# Reshaping a nanobody against a bacterial N-acetyltransferase

The nanobody covers a stretch of β-strands and neighbouring loops on a bacterial N-acetyltransferase, where exposed hydrophobic side chains lie among charged ones. All structures and binding effects described here are computed, not measured.

Target sequence: MRMRKPPPLTSDSMSNPSSGHPVVLNEDKRRFEANVDGSLAVAEFIKTKDKLILTHTEVPPALSGKGIASLLAKTALQYARSSGLRVMPLCPFMAGYMARHPEWESLLVPGINVA

Starting nanobody: EVQLVESGGGLVQPGGSLTLSCAASGSISSILINAWYRQAPGKKRELVAGIDSDGGTIYMDSVKGRFTISRDNAKNSVYLQMNSLRAEDTAVYYCTAIPLGRSPYRYPEYWGQGTLVTVSS

Predicted structure:
């Protein structure tokens, strides 16, 4: 039996105000962060020279239903595109996000399946 | 399905070296990413080093130049060479693996039980 790291908290909301919930890249902690009213949602990654590997997404229950996980995903994918990185969406939320948003398909590392 | 077993931890003096090993067994498919994480008492887990299927590597800044991650695909093993060890490197070190998934968009992450590294000053 294998003990897994706790699963990421995921939620999906369509809210994306331009000035209210900025996503910050935290290079030291290898994650994108959204701090909303003192609660922190994160998308963790491992970045190599040519890949952004999205390993964990966590949105606290207090932030559920506010679109924060989608905002993290969009920000991470925009960062990968502008940085010339291919993406491995290896957590369920990120894989699902890319499956629902085929405009990002060209960023997938070859051999990675989201659908 | 996949089991990861770490070894090589122990007590070492500052400036010393250790090699951590992580052997994978079980129903092993292609490994997309291997990583080493560490957790010191009272601190949050942090990524130390990672290696992807193409051999691309990443290191946290405080270990760059001192630690080297490598992988032997024939042995399904991953290694962390740790040189110039310091007291702040004291932690439990965990290896991880994310294999190529068998189901749509599900990529399970496997963790070892950890190996303790103590650097005594």

Residues are numbered sequentially along each chain, without an antibody numbering scheme. Each variant makes replacements in the parent sequence, the best nanobody so far.

## 1. G56->N

Binder G56, in CDR2, only grazes target T48. Should G56->N be adopted, the target is predicted to be held much more tightly, and this variant becomes the parent sequence. The asparagine rests against target K49 and hydrogen-bonds to target D50. Its amide probably gives this polar loop a partner that glycine cannot supply.

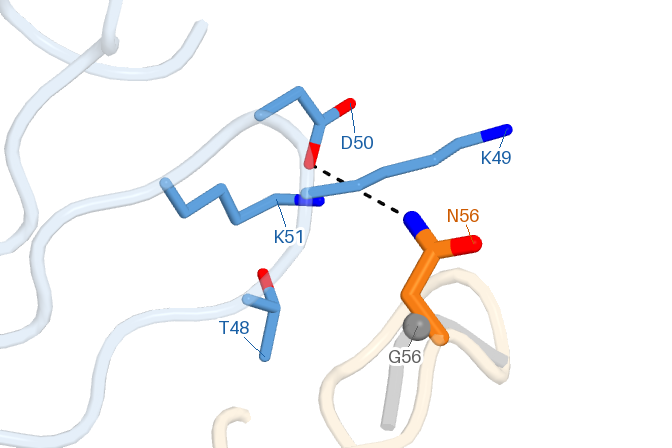
G56->N beside target T48, K49, D50 and K51, with the old side chain gray, the new one orange and target residues blue. The close-ups each come from a single predicted structure, whose polar contacts are dashed; the description keeps to bonds found in a majority of the models.

## 2. P104->I and Y105->W

In CDR3, binder P104 lies against target N113 and V114, and binder Y105 against target G96, A99 and V114. The replacements yield a binder expected to grip far less firmly, so the parent sequence stays. No reliable binding pose emerges. Lost proline rigidity or added bulk could be responsible.

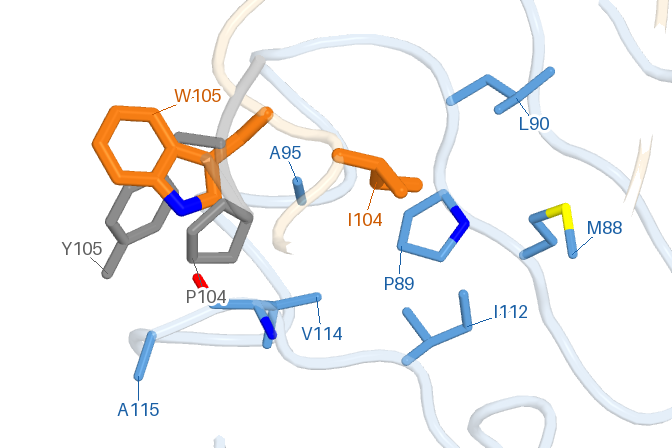
P104->I and Y105->W with target residues including L90, A95, I112 and V114.

## 3. I33->F and P104->N

Binder I33, in CDR1, touches target I46 and I53, while binder P104 meets target N113 and V114. Given these replacements, predicted binding drops sharply, and neither is kept.

Phenylalanine reaches the same isoleucines, but the nanobody shifts, its N104 finds no lasting partner, and its L32 leaves target L90. Crowding by the ring and loss of the proline's packing are both plausible causes.

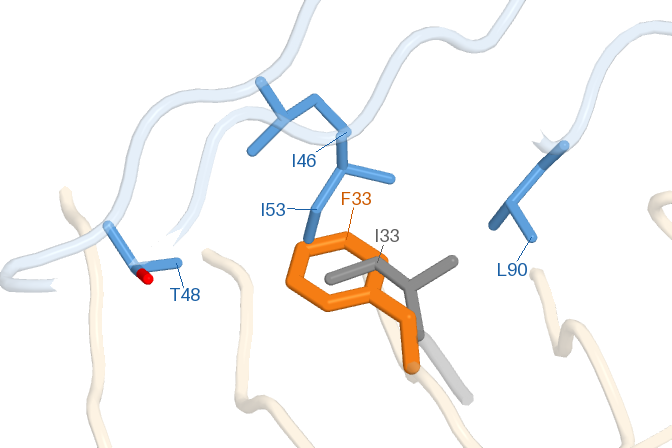
I33->F among target I46, T48, I53 and L90.

## 4. Y59->A, L100->H and P104->G

The backbone of binder Y59, in CDR2, hydrogen-bonds to target R30. In CDR3, L100 brushes target G111 and I112, and P104 contacts target N113 and V114. The combination is predicted to be highly detrimental to binding and is discarded. The nanobody cannot be placed with confidence. Every variant replacing P104 so far has fared badly, hinting that proline shapes CDR3, though none isolates it.

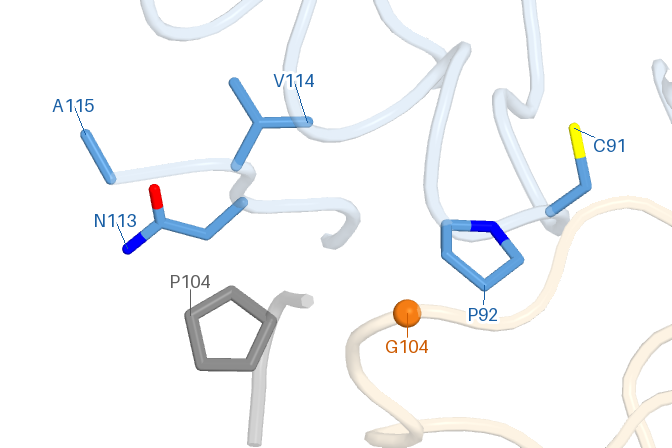
P104->G, overlaid on the parent's pose, near target P92, N113 and V114.

## 5. I58->V, Y105->G and Y107->L

Binder I58, in CDR2, skims target R30 and I46 through T48. Binder Y105 meets target G96, A99 and V114, while its CDR3 neighbour Y107 covers target L90 and hydrogen-bonds to the backbone of target N113. Together the replacements seem to hurt modelled binding badly, and the parent sequence stands. No dependable pose is found, perhaps because two aromatic rings and a hydrogen bond disappear at once.

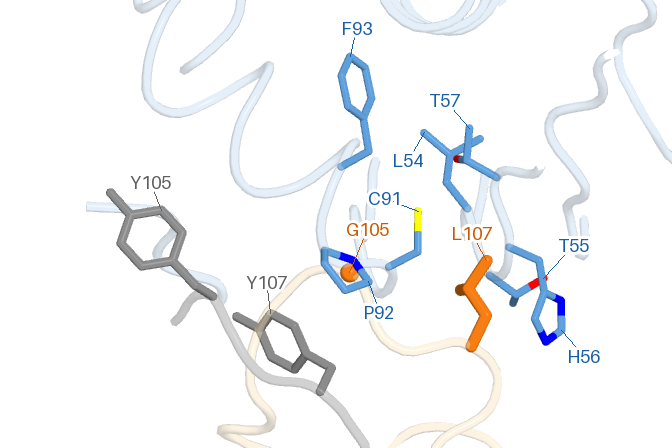
Y105->G and Y107->L, overlaid on the parent's pose, with target T55, H56, P92 and F93.

## 6. I33->V, I58->V and R106->F

Binder I33 sits on target I46 and I53, binder I58 skims target R30 and I46 through T48, and CDR3's R106 has no stable contact. With these replacements, the target is predicted to be held much more tightly. All three enter the parent sequence.

Binder V33 keeps both isoleucine contacts and V58 settles against target K47, while binder F106 has no steady partner. Binder D61 also nears the like-charged target D28. Smaller side chains may seat better on the strands, but the contacts do not explain so large a gain.

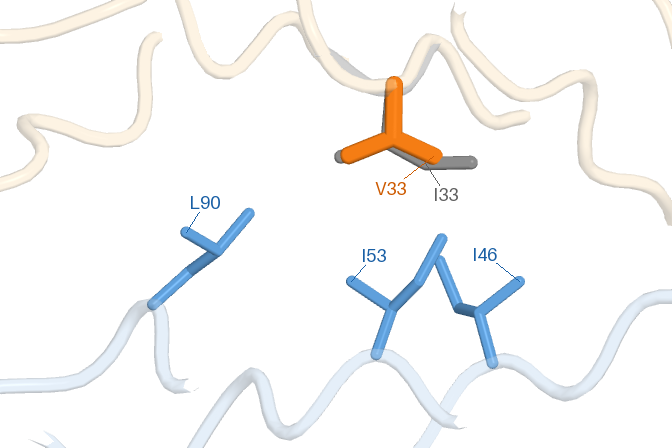
I33->V near target I46, I53 and L90, with the earlier binder overlaid on the variant's pose.

## 7. D52->Y and T57->Y

In CDR2, binder D52 lies near target D50 and nestles against target T48 and K51, hydrogen-bonding to the threonine and forming a salt bridge with the lysine. Binder T57 grazes target T48. The two tyrosines yield a binder expected to grip far less firmly, and both are dropped.

The nanobody docks differently, with its Y52 on target M88 and I112 and its Y57 unengaged. Losing the aspartate's polar contacts may unseat CDR2.

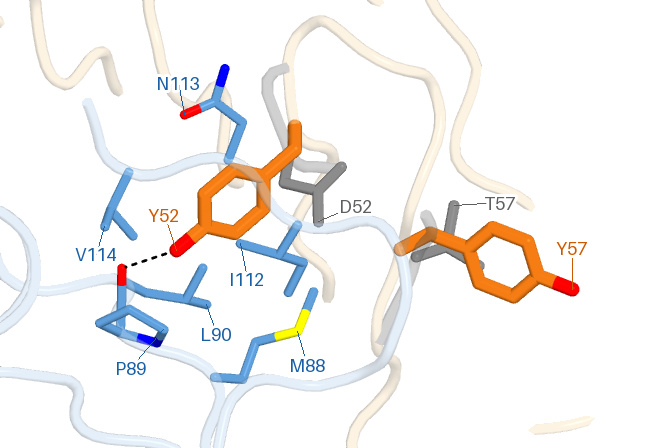
D52->Y and T57->Y with target M88, L90 and I112, the earlier binder overlaid on the variant's pose.

## 8. P99->A

Binder P99, in CDR3, makes no persistent target contact. Given P99->A, predicted binding stays about level, and the parent sequence is retained. Alanine finds no partner either, suggesting that this proline's ring matters little to the interface.

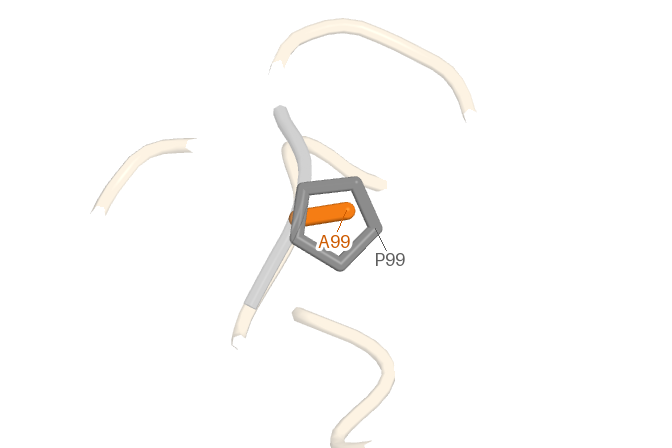
P99->A, with no target residue near enough to draw.

## 9. D52->A

Binder D52 holds target T48 by a hydrogen bond and target K51 by a salt bridge. D52->A is computed to be detrimental to binding and is not kept. Alanine touches target L90 in a different pose. This lone replacement supports the idea that the carboxylate positions CDR2, despite the negative target D50 nearby.

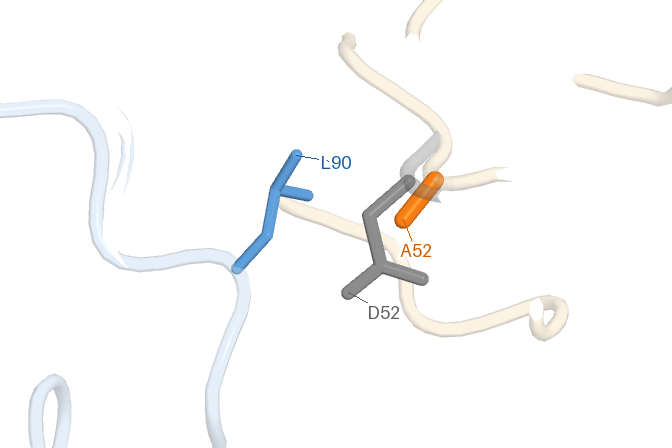
D52->A beside target L90, with the earlier binder overlaid on the variant's pose.

## 10. P108->R and E109->R

In CDR3, binder P108 has no steady partner, while E109 leans on target H56 and hydrogen-bonds to it. The pair seems to help modelled binding and joins the parent sequence.

Binder R109 forms a salt bridge with target E44 and a hydrogen bond with target T55, while binder R108 stays free. Elsewhere, binder Y107 gains target A95, and binder K44 approaches the like-charged target R31 as binder D61 leaves target D28. The new salt bridge is a plausible, though not isolated, cause.

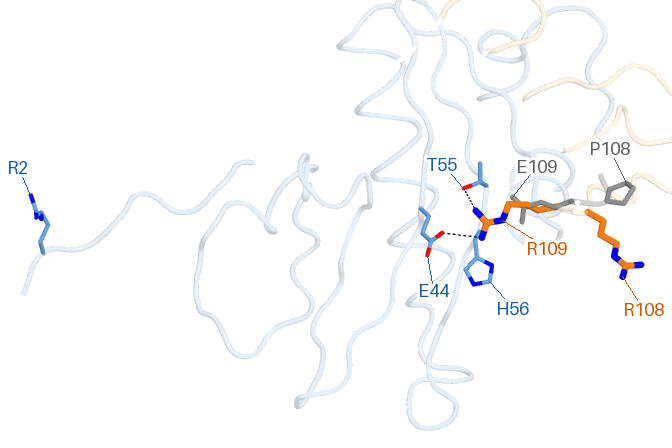
P108->R and E109->R with target R2, E44, T55 and H56.

## 11. D52->E, I98->L and Y107->F

Binder D52 engages target T48 and K51, and CDR3's I98 rests on target T55 and L90. Binder Y107 contacts target L90, A95 and the N113 backbone. Should these replacements be adopted, the target is predicted to be held far more weakly, so they are set aside.

No trustworthy pose results. Even conservative changes may spoil a close fit: glutamate reaches farther, leucine branches differently, and phenylalanine lacks the hydrogen-bonding hydroxyl.

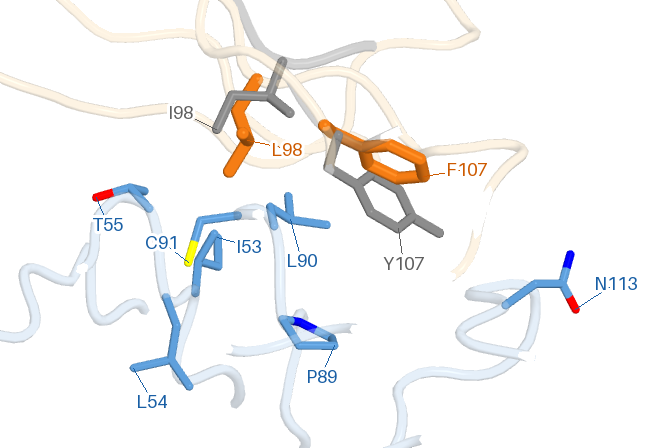
I98->L and Y107->F, overlaid on the parent's pose, near target T55, L90 and N113.

## 12. N56->H, V58->L and Y59->Q

Binder N56 touches target T48 and K49 and hydrogen-bonds to target D50. Binder V58 lightly meets target R30 and I46 through T48, and binder Y59's backbone bonds to target R30. This variant is expected to grip far less firmly than the parent sequence, which stays.

Histidine preserves the asparagine's contacts and leucine reaches target I46, but glutamine only brushes target R30. CDR3 loses its packing against target T55 and A95 and its salt bridge to target E44, suggesting that the disturbance spreads across the interface.

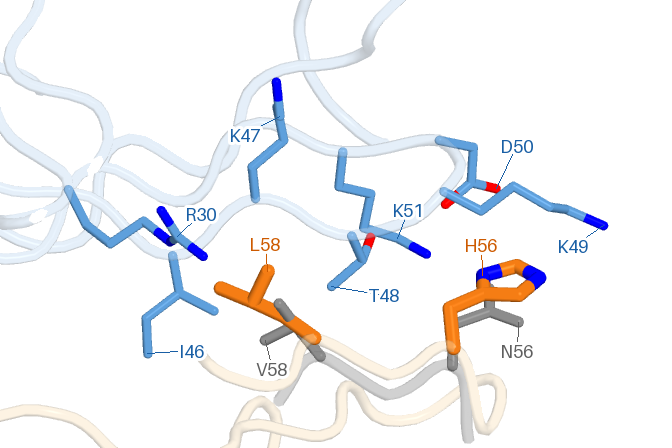
N56->H and V58->L beside target R30 and I46 through K51.

## 13. V33->T and N56->R

Binder V33 rests on target I53, and binder N56 engages target T48, K49 and D50. Given both replacements, predicted binding falls steeply, and neither is carried forward.

In a different pose, threonine contacts target L90 and hydrogen-bonds to its backbone, while arginine lies on target I112. A hydroxyl may suit the hydrophobic patch poorly, or arginine may fit badly beside the target's lysines.

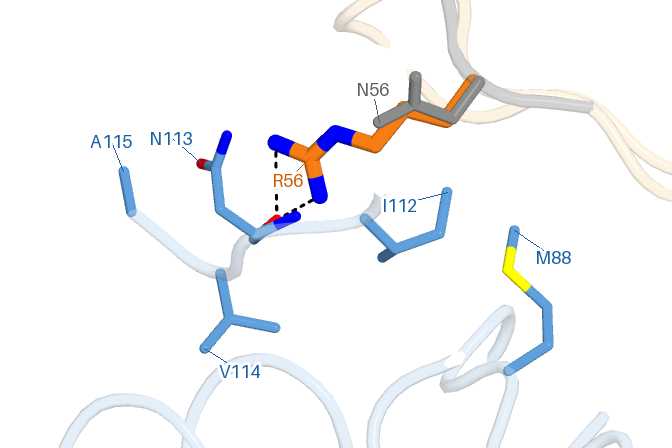
N56->R with target M88, I112 and N113, the earlier binder overlaid on the variant's pose.

## 14. L32->Y, Y59->F and Y105->W

Binder L32, in CDR1, contacts target L90 and I112. Binder Y59 bonds to target R30, and binder Y105 now rests on target A115. The set is predicted to be detrimental to binding and is left out.

The new tyrosine spreads over target K51, I53, M88 and L90, phenylalanine keeps the backbone bond, and tryptophan grazes target P92. Binder D52 loses its packing against target K51, and binder Y107 trades target A95 and the N113 hydrogen bond for target P89. The larger rings may displace these neighbours.

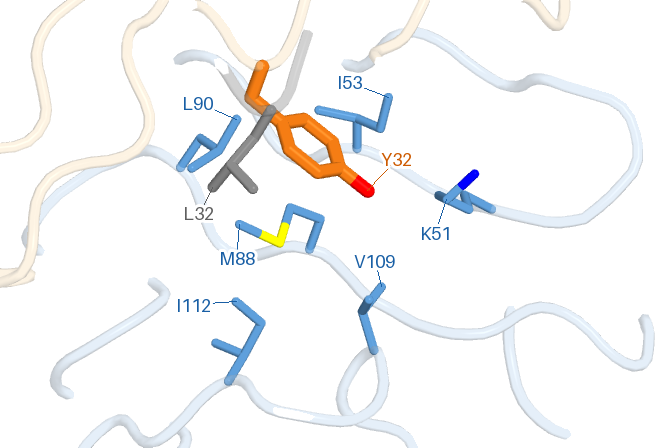
L32->Y among target K51, I53, M88, L90 and I112.

## 15. S53->D

Binder S53, in CDR2, makes glancing contact with target K51 and M88. S53->D seems not to matter for modelled binding, so serine stays. The aspartate forms a salt bridge with target K51, which may add little because binder D52 and D54 already pair with that lysine.

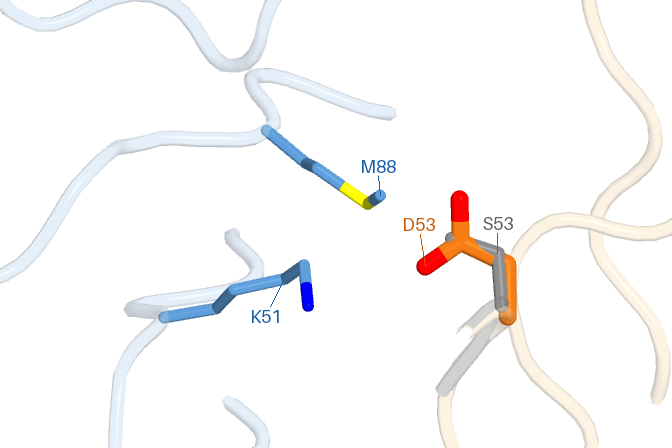
S53->D beside target K51 and M88.

## 16. L32->Y, S53->N and N56->G

Binder L32 lies on target L90 and I112, binder S53 brushes target K51 and M88, and binder N56 engages target T48 through D50. With these replacements, the target is predicted to be held much more weakly, and the parent sequence is unchanged.

Tyrosine again covers target K51, I53, M88 and L90, now hydrogen-bonding to the lysine. Binder N53 has no stable partner and G56 scarcely reaches target T48. Binder D52 loses its packing and Y107 its bond to target N113. Undoing G56->N probably contributes, and the bulky tyrosine may too.

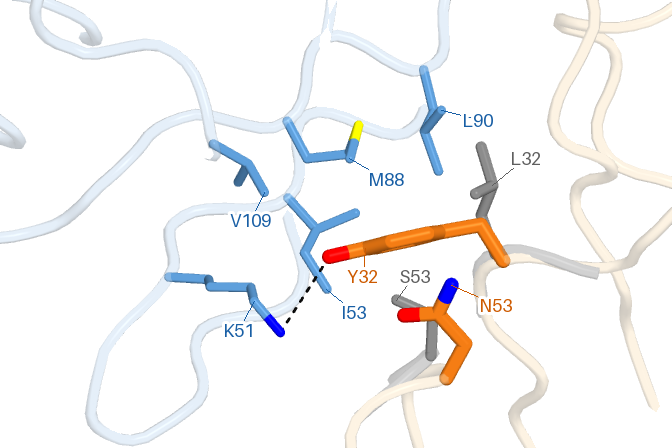
L32->Y and S53->N near target K51, I53, M88 and L90, the earlier binder overlaid on the variant's pose.

## What this target wants from a binder

The best design carries I33->V, G56->N, I58->V, R106->F, P108->R and E109->R. It is predicted to bind far better than the starting nanobody, through a confidently modelled interface.

Final sequence: EVQLVESGGGLVQPGGSLTLSCAASGSISSILVNAWYRQAPGKKRELVAGIDSDGNTVYMDSVKGRFTISRDNAKNSVYLQMNSLRAEDTAVYYCTAIPLGRSPYFYRRYWGQGTLVTVSS

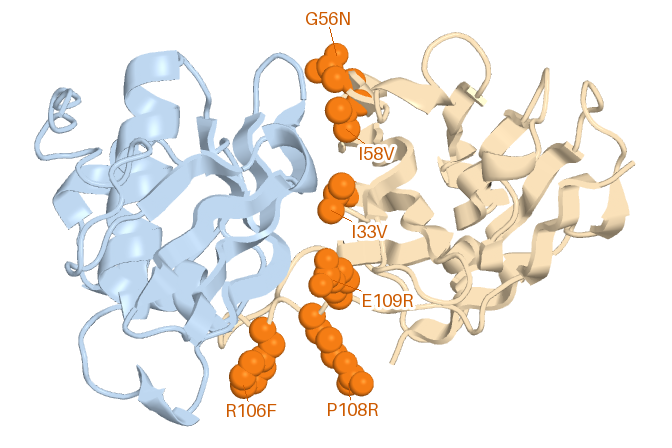
The final complex, with the target pale blue, the binder pale orange and side chains that differ from the start as orange spheres.

The predictions favor aliphatic side chains at binder positions 32, 33, 47 and 98, covering target I46, I53, L90 and I112. Along target T48 through K51, they favor short polar partners: binder D52 and D54 for the lysine, and binder N56 for target D50. Positions 52 and 56 have the clearest support, from single replacements.

In CDR3, the favored design uses Y107 to cover target L90 and bond to the target N113 backbone, and R109 to reach target E44. It also keeps binder P104 and Y105, although the evidence for all four comes from combined replacements.

The predictions argue against removing binder D52 and, less directly, against aromatic bulk at binder positions 32 and 33. They show no benefit from another acid beside target K51. Overall, they favor new contacts that leave the existing CDR2 and CDR3 anchors seated.